Nanobody design against a Rhodospirillaceae peptidoglycan-associated lipoprotein

The target is the peptidoglycan-associated lipoprotein of a Rhodospirillaceae bacterium, one of a family of proteins that link the outer membrane to the cell wall. The binder is a nanobody of 114 residues. Every structure and every effect on binding described here is predicted by computation, and none is measured.

Target sequence: MTRVLFGLTTAAFVLSACQTTPSQNDDVSGLGDADSELITGALSTGDIDGLALDRPVPTLEWVSYAYGDRVLFDSDSAGLTTEGQEIVRGWADWMKMFPDIVVRIEGHCDERGTREYNLALGEKRATAVRNLLIALGVAPHRIAVVSYGKERPVVAGHTAESWSENRRGVLTLI

Starting nanobody: QVQLVESGGGLVQAEGSLRLSCLVSGDVYSLNNMGWYRQAPGKQREFVARIMVFTSNIYADSVRGRFTISKDNSKKTLYLQMGSLQPEDTAVYYCRLLGRPSYWGQGTQVTVSS

Co-folded model of the target and the binder:
């Protein structure tokens, strides 16, 4: 369980993630500025070590907070759902903000079926995510894929809940 | 331990409305990236709606315009306002808090009679 937290009043400096001068920005504005929730560390309980959650940073923790770190798949499918597509769009936006990020997409399956079948299905799932990232403008060399088939369940068990959690494509950083 | 408890389900006639609640307890301070799912008899659990942090909330096509997801961080409660209900909305509705793995509630039954 990870939360982001940060610092204080307008006397604080501003970190500009997009570029620009390392100016001591004391301006107040909405999203992306240092002043609003940043100053109080004031995500009510969600701050992570003083880091601003409303300003993008190039960490897995931030992207997981903003969009989630995984997409789920329907049974026996490698097609991205509506929810999955919007999550991957968020990942693409984030990766375009931070060009040095290289990701690996892990494809996973639930326990049903053979190991060989699920290895192939996991690869299709990870590839579907990679293909959408590329279509959204992320350079192919920034996206690796791997399949773990059914070998790395996040939830053990034989229930619909376990299976739905295990059918996933997971974002990791290289 | 994190627990999610749904409530507000029941029997309602077509074109009616219901409001579902999901109370979150335990060491959880943010309701971001929570959502609602449903499972009709004999079908796979399907996505309904999800809170998003930096974009508009996401809805399944079948419920867009009729359902509204919202949250109240101070009450640690996620809501689903369901309007213009139809018999095909009959299902057990589950709330979900994303995690590794996610946390799920026990579900609340919604039955829409024609």
């Amino acid at each position: 369980m990870t939360r982001v937290l940060f610092g204080l009043t307008t006397a604080a400096f501003v970190l500009s993630a997009c570029q620009t001068t390392p100016s001591q920005n004391d301006d107040v504005s909405g999203l992306g500025d240092a002043d609003s929730e940043l100053i109080t560390g004031a995500l009510s309980t969600g701050d992570i070590d003083g880091l601003a959650l409303d300003r993008p940073v190039p960490t897995l923790e931030w992207v997981s907070y903003a969009y989630g770190d995984r997409v789920l798949f329907d049974s026996d499918s490698a097609g991205l759902t509506t929810e999955g597509q919007e999550i991957v769009r968020g990942w693409a936006d984030w990766m375009k903000m931070f060009p040095d990020i290289v990701v690996r997409i892990e494809g996973h399956c639930d326990e049903r079926g053979t190991r060989e079948y699920n290895l192939a299905l996991g690869e299709k799932r990870a590839t579907a995510v990679r293909n959408l990232l590329i279509a959204l403008g992320v350079a192919p060399h920034r996206i690796a894929v791997v399949s773990y088939g059914k070998e790395r369940p996040v939830v053990a068990g034989h229930t619909a809940e376990s299976w739905s959690e295990n059918r996933r494509g997971v974002l990791t950083l290289i | 331990q994190v627990q999610l408890v749904e409530s507000g389900g029941g029997l309602v006639q077509a074109e009616g409305s219901l409001r579902l609640s999901c109370l979150v307890s335990g060491d959880v301070y943010s309701l971001n990236n929570m959502g609602w799912y449903r499972q009709a008899p004999g079908k796979q659990r399907e996505f309904v709606a999800r809170i998003m942090v930096f974009t508009s909330n996401i809805y399944a096509d079948s419920v867009r315009g009729r359902f509204t997801i919202s949250k109240d961080n101070s009450k640690k409660t996620l809501y689903l306002q369901m309007g213009s209900l139809q018999p095909e909305d009959t299902a057990v509705y589950y709330c979900r808090l994303l995690g590794r793995p996610s946390y799920w509630g026990q579900g609340t039954q919604v039955t829409v009679s024609s």

Residues are numbered sequentially along each chain, without an antibody numbering scheme. The site is largely helical, with adjoining loops and strand. One part is an aromatic and hydrophobic patch, formed by target W62, Y65, A66 and Y67, which the nanobody's CDR1 and CDR2 cover. Another is acidic, with target D69, E83, E161 and E165 facing binder R100, R50, R45 and R96, respectively. Each candidate is made from the running best and compared with it, beginning with the starting nanobody. Mutations always refer to the binder.

1. G99R puts a long, positive side chain in CDR3, where the glycine only grazes target R70. The candidate scores below the starting design. It has no reliably modelled pose, so its contacts are uncertain. Repulsion from target R70 or lost backbone freedom could contribute in this version of the loop, but neither is established. The mutation is set aside.

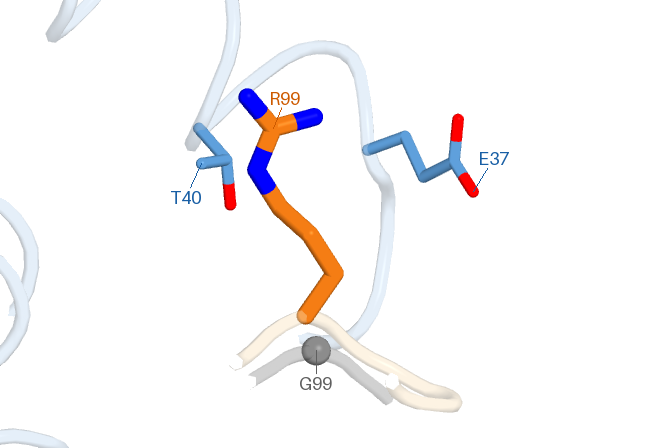
G99R is shown with target E37 and T40; in all close-ups the old side chain is gray, the new one orange and the target's residues blue. Here and below, any dashes link polar atoms that lie close in one sampled model; the text goes by what most predictions agree on, which may be fewer bonds.

2. S102Y replaces a CDR3 serine that hydrogen bonds to target E165 through both its backbone and its side chain. The result is a large predicted loss, and the starting design stays. The complex cannot be modelled with confidence. A plausible reading is that the tyrosine ring is too bulky for a position so close to the glutamate.

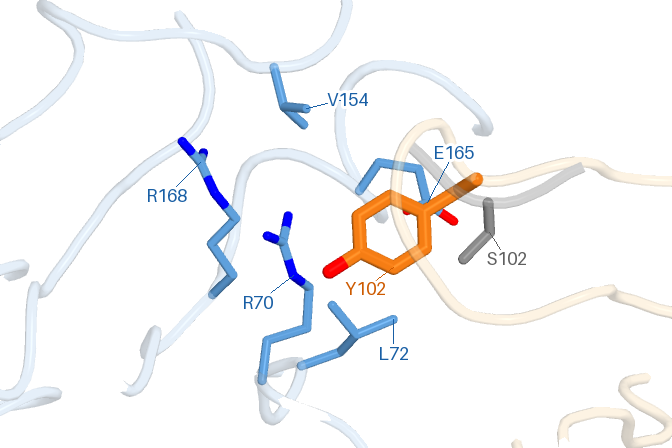
S102Y is laid onto the earlier design's pose, with target R70, L72, V154, E165 and R168.

3. L98Q changes a CDR3 leucine that makes only faint contact with target G68. The predicted effect is strongly positive, and this candidate becomes the running best. The nanobody settles in a different position, with Q98 donating a hydrogen bond to target D69. An amide probably suits this charged stretch better than a hydrocarbon with little to rest against, although the repositioning may also contribute.

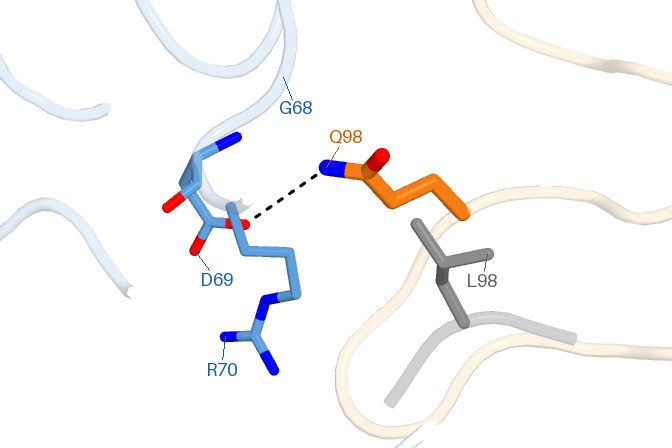
L98Q is shown with target G68, D69 and R70.

4. Y29P removes a CDR1 tyrosine that just brushes target L51. The predicted effect is neutral, and the L98Q design remains the running best. The binder moves, and the proline finds no consistent partner on the target. The ring seems to have been adding little.

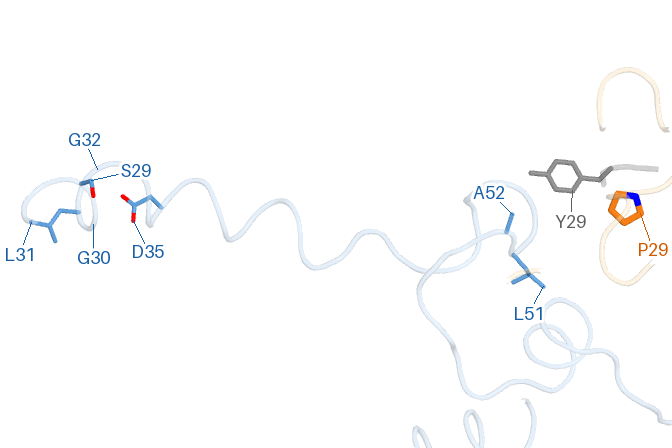
Y29P is shown with target S29, G30, L31, G32, D35, L51 and A52.

5. I58R alters a CDR2 isoleucine that rests against target T82 and E86. This candidate scores far below the running best and is dropped. No dependable pose emerges. Although a nearby glutamate might seem to invite arginine, the compact, branched isoleucine probably fits against this helix in a way that a long, charged chain cannot.

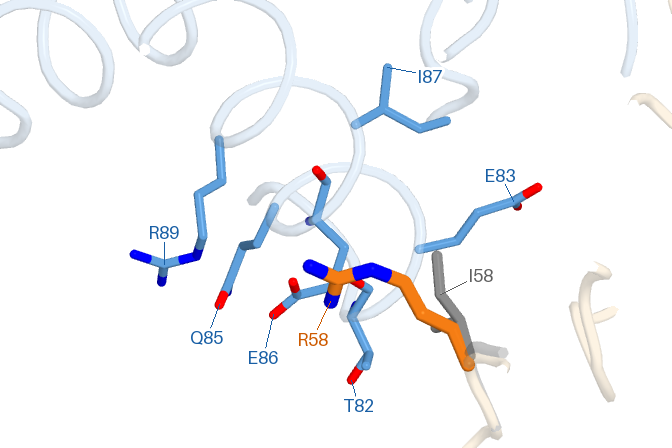
I58R is laid onto the earlier design's pose, with target T82, E83, Q85, E86, I87 and R89.

6. Y29G strips the side chain from the same CDR1 tyrosine, with its marginal contact to target L51. The candidate scores about level with the running best and is not kept. In an altered pose, the glycine lies just within reach of target T45. Since rigid proline and flexible glycine give similar results, position 29 appears peripheral to the interface.

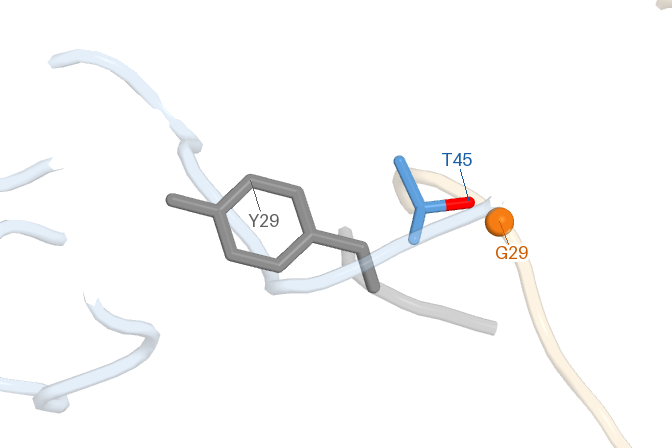
Y29G is shown with target T45, with the old binder laid onto the new pose.

7. Q98W exchanges the glutamine that hydrogen bonds to target D69 for the largest aromatic side chain. A large predicted loss follows, so Q98 stays. The binder's placement becomes uncertain. Like the original leucine, tryptophan may be a poor match for the charged surroundings, and its bulk may also crowd the loop.

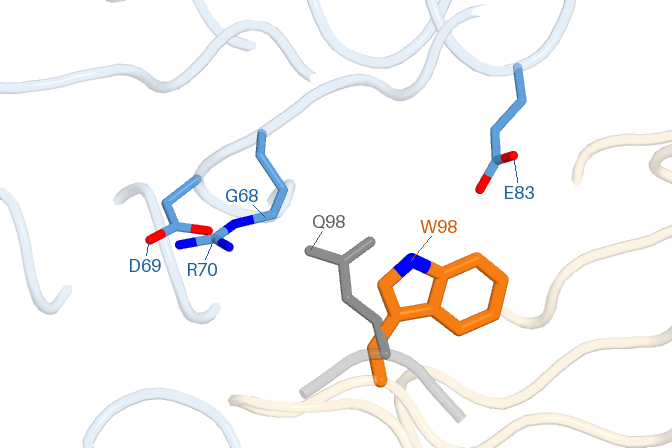
Q98W is shown with target G68, D69, R70 and E83.

8. S30D+G99R changes a CDR1 serine in slight contact with target Y65 and the CDR3 glycine that grazes target R70. The pair gives a predicted gain and joins L98Q in the running best. The binding position changes, yet D30 still only skims target Y65 and R99 has no persistent contact, so the contacts do not explain the gain. G99R alone scored below the starting design in candidate 1, but here it accompanies both D30 and Q98. Neither new mutation can be credited separately.

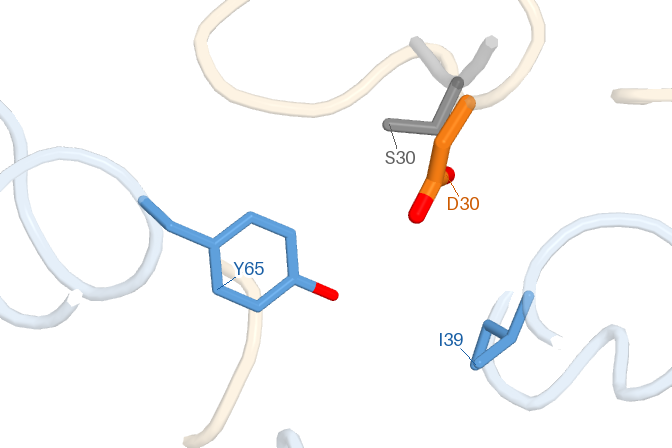
S30D is shown with target I39 and Y65, with the old binder laid onto the new pose.

9. S102R places arginine where the serine hydrogen bonds to target E165. The predicted effect is strongly negative, and the serine is retained. As with tyrosine here, there is no trustworthy pose. Two chemically different large residues now give the same outcome, which suggests that lack of room outweighs any attraction to the glutamate.

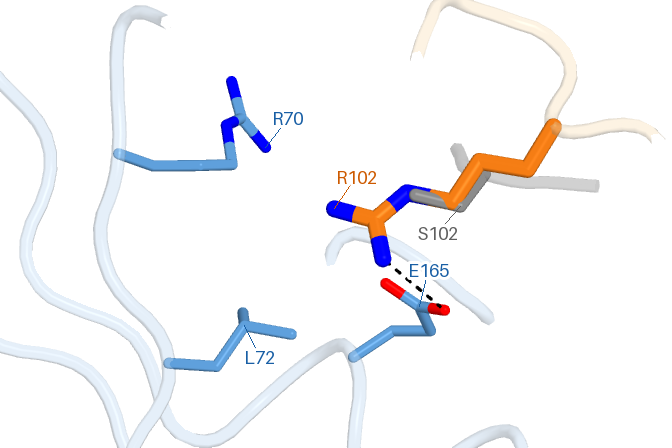
S102R is shown with target R70, L72 and E165.

10. F54S+Q98L alters two loops. In CDR2, the phenylalanine lies against target D54, W62, Y65 and A66, while in CDR3 the glutamine hydrogen bonds to target D69 and leans on target R70. The candidate scores far below the running best, and neither mutation is kept. Its pose is too uncertain to interpret. Serine is probably too small to cover the aromatic patch, and leucine reverses the favorable change of candidate 3, but their shares of the loss cannot be separated.

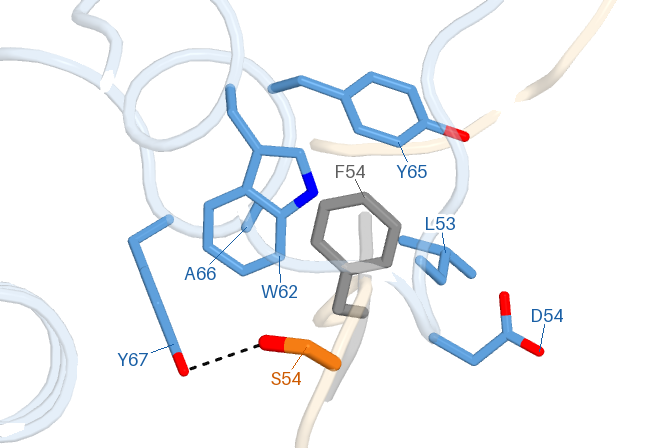
F54S is shown with target L53, D54, W62, Y65, A66 and Y67.

11. F54R+Q98P changes the same two residues, the phenylalanine on the aromatic patch and the glutamine beside target D69 and R70. There is no clear predicted gain or loss, and the running best stands. In a rearranged complex, R54 lies along target W62, A66 and Y67 and hydrogen bonds to target Y67 and the backbone of target L53. P98 makes no lasting contact, and binder N33 loses a hydrogen bond to the backbone of target S64. Arginine's long chain and flat end may substitute for the ring, though a gain at one position could be masking a loss at the other.

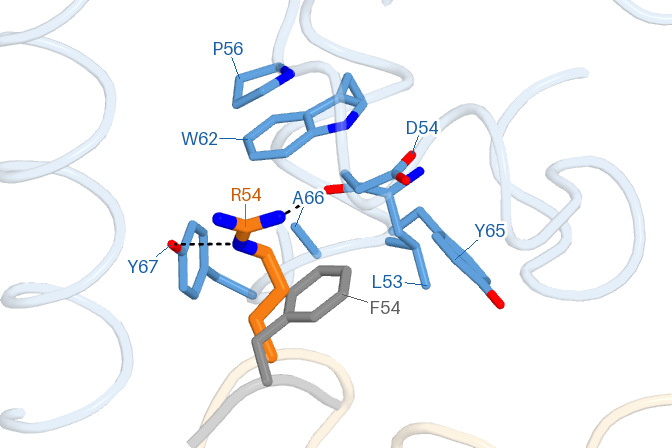
F54R is shown with target L53, D54, P56, W62, Y65, A66 and Y67.

12. R96H shortens a CDR3 arginine that forms a salt bridge with target E165 and touches target L72. The outcome is a large predicted loss, so R96 stays. Histidine still hydrogen bonds to target E165, but the salt bridge and the leucine contact disappear. The binder also moves, and its Q98 no longer bonds to target D69. A shorter, mostly neutral ring apparently cannot replace arginine's reach and charge.

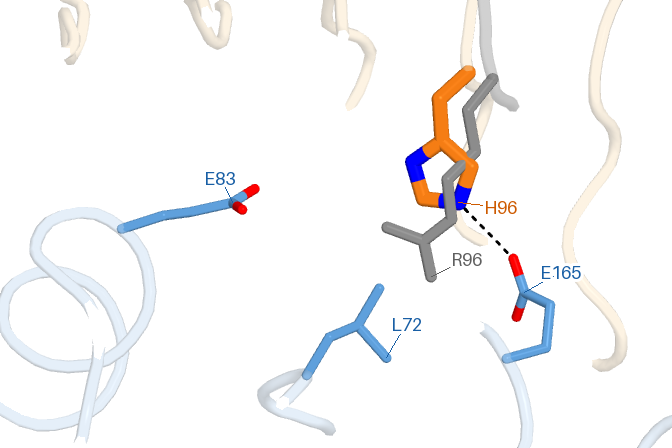
R96H is shown with target L72, E83 and E165.

13. R50K keeps the positive charge of a CDR2 arginine that forms a salt bridge with target E83, lies against target E83 and I87, and hydrogen bonds to the backbone of target Y67. The candidate scores far below the running best and is discarded. With the binder repositioned, lysine preserves the contact and salt bridge with target E83 but loses both other partners. Charge alone therefore seems insufficient: arginine's broad guanidinium group probably bridges parts of the site that a single amine cannot.

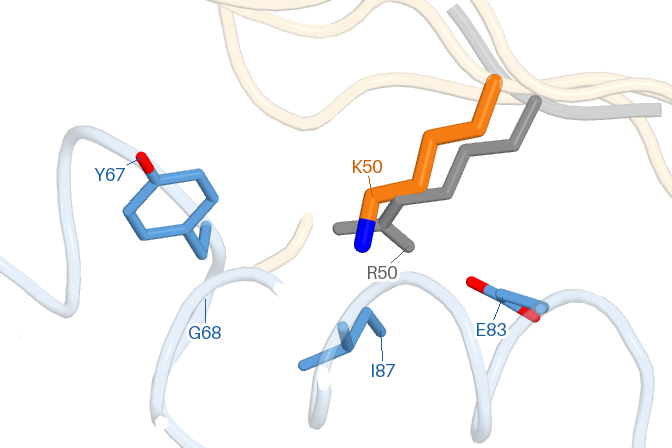
R50K is shown with target Y67, G68, E83 and I87.

14. S102G removes the side chain of the serine that hydrogen bonds to target E165. The predicted effect is positive, and the mutation is carried into the running best. As the pose adjusts, G102 bonds to target E165 through its backbone. Binder R100 gains a hydrogen bond to target S64, and binder P101 gains contact with target V154 and E165. Glycine likely lets the loop sit closer, consistent with the losses predicted for tyrosine and arginine. The gain comes even though binder Q98 gives up its hydrogen bond to target D69.

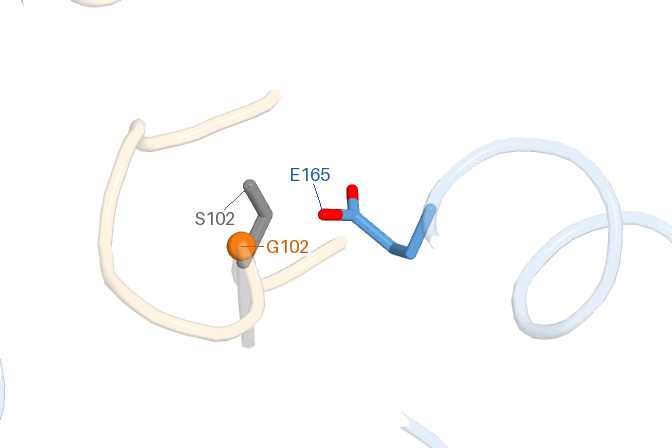
S102G is shown with target E165, with the old binder laid onto the new pose.

15. P101D replaces the CDR3 proline nestled against target V154, V155 and E165. This brings a predicted loss, and the proline is kept. The binder shifts, and the aspartate has no stable contact. Neighboring binder R100 loses its hydrogen bond to target S64 and its salt bridge with target D69, and also moves away from the like-charged target R70. A carboxylate is probably ill suited to two valines and a glutamate, and losing proline's rigidity may unsettle the loop.

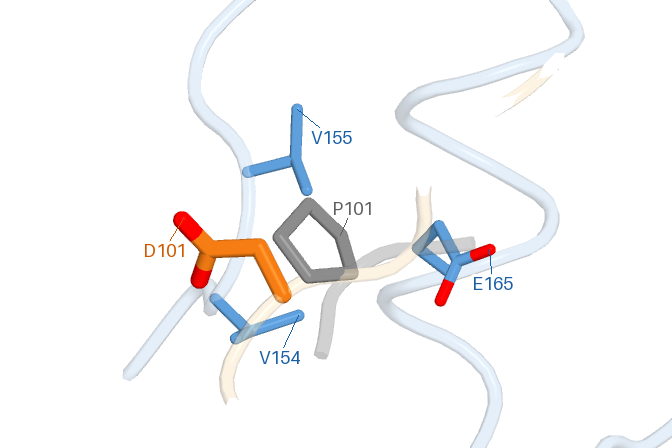
P101D is shown with target V154, V155 and E165.

The best design overall is candidate 14, which carries S30D+L98Q+G99R+S102G. It scores far above the starting nanobody, and its interface is predicted with confidence. In this model, binder R99 rests against target T45.

Final nanobody: QVQLVESGGGLVQAEGSLRLSCLVSGDVYDLNNMGWYRQAPGKQREFVARIMVFTSNIYADSVRGRFTISKDNSKKTLYLQMGSLQPEDTAVYYCRLQRRPGYWGQGTQVTVSS

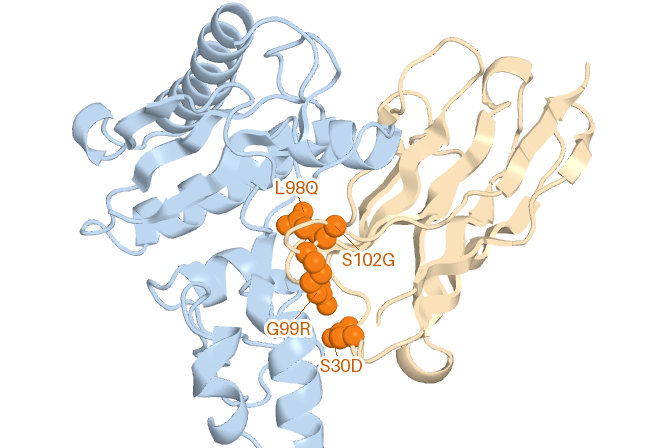
The whole final complex is shown with the target pale blue, the binder pale orange and the side chains that differ from the start as orange spheres.

The predictions favor a binder that meets this target's acidic residues with well-placed arginines: R50 spanning target E83, I87 and the Y67 backbone, and R96 paired with target E165. Binder R45 and R100 add salt bridges to target E161 and D69, and framework Y37, F47 and W104 also meet the site's glutamates, though none of these is varied. Position 54 appears to need a side chain large enough to cover the patch around target W62 and A66, with phenylalanine retained and arginine a possible alternative. Position 58 favors isoleucine over arginine against the helix bearing target T82 and E86.

In CDR3, the predictions favor glutamine over leucine or tryptophan at 98, although its bond to target D69 appears dispensable. They also favor proline at 101 against the target's valines, and glycine at 102, where the backbone can reach target E165. Position 29 is tolerant, while D30 and R99 are supported only as a pair alongside Q98. The changes to avoid are bulk at 102, an acid at 101, lysine at 50, histidine at 96, and arginine added simply because a target glutamate is near.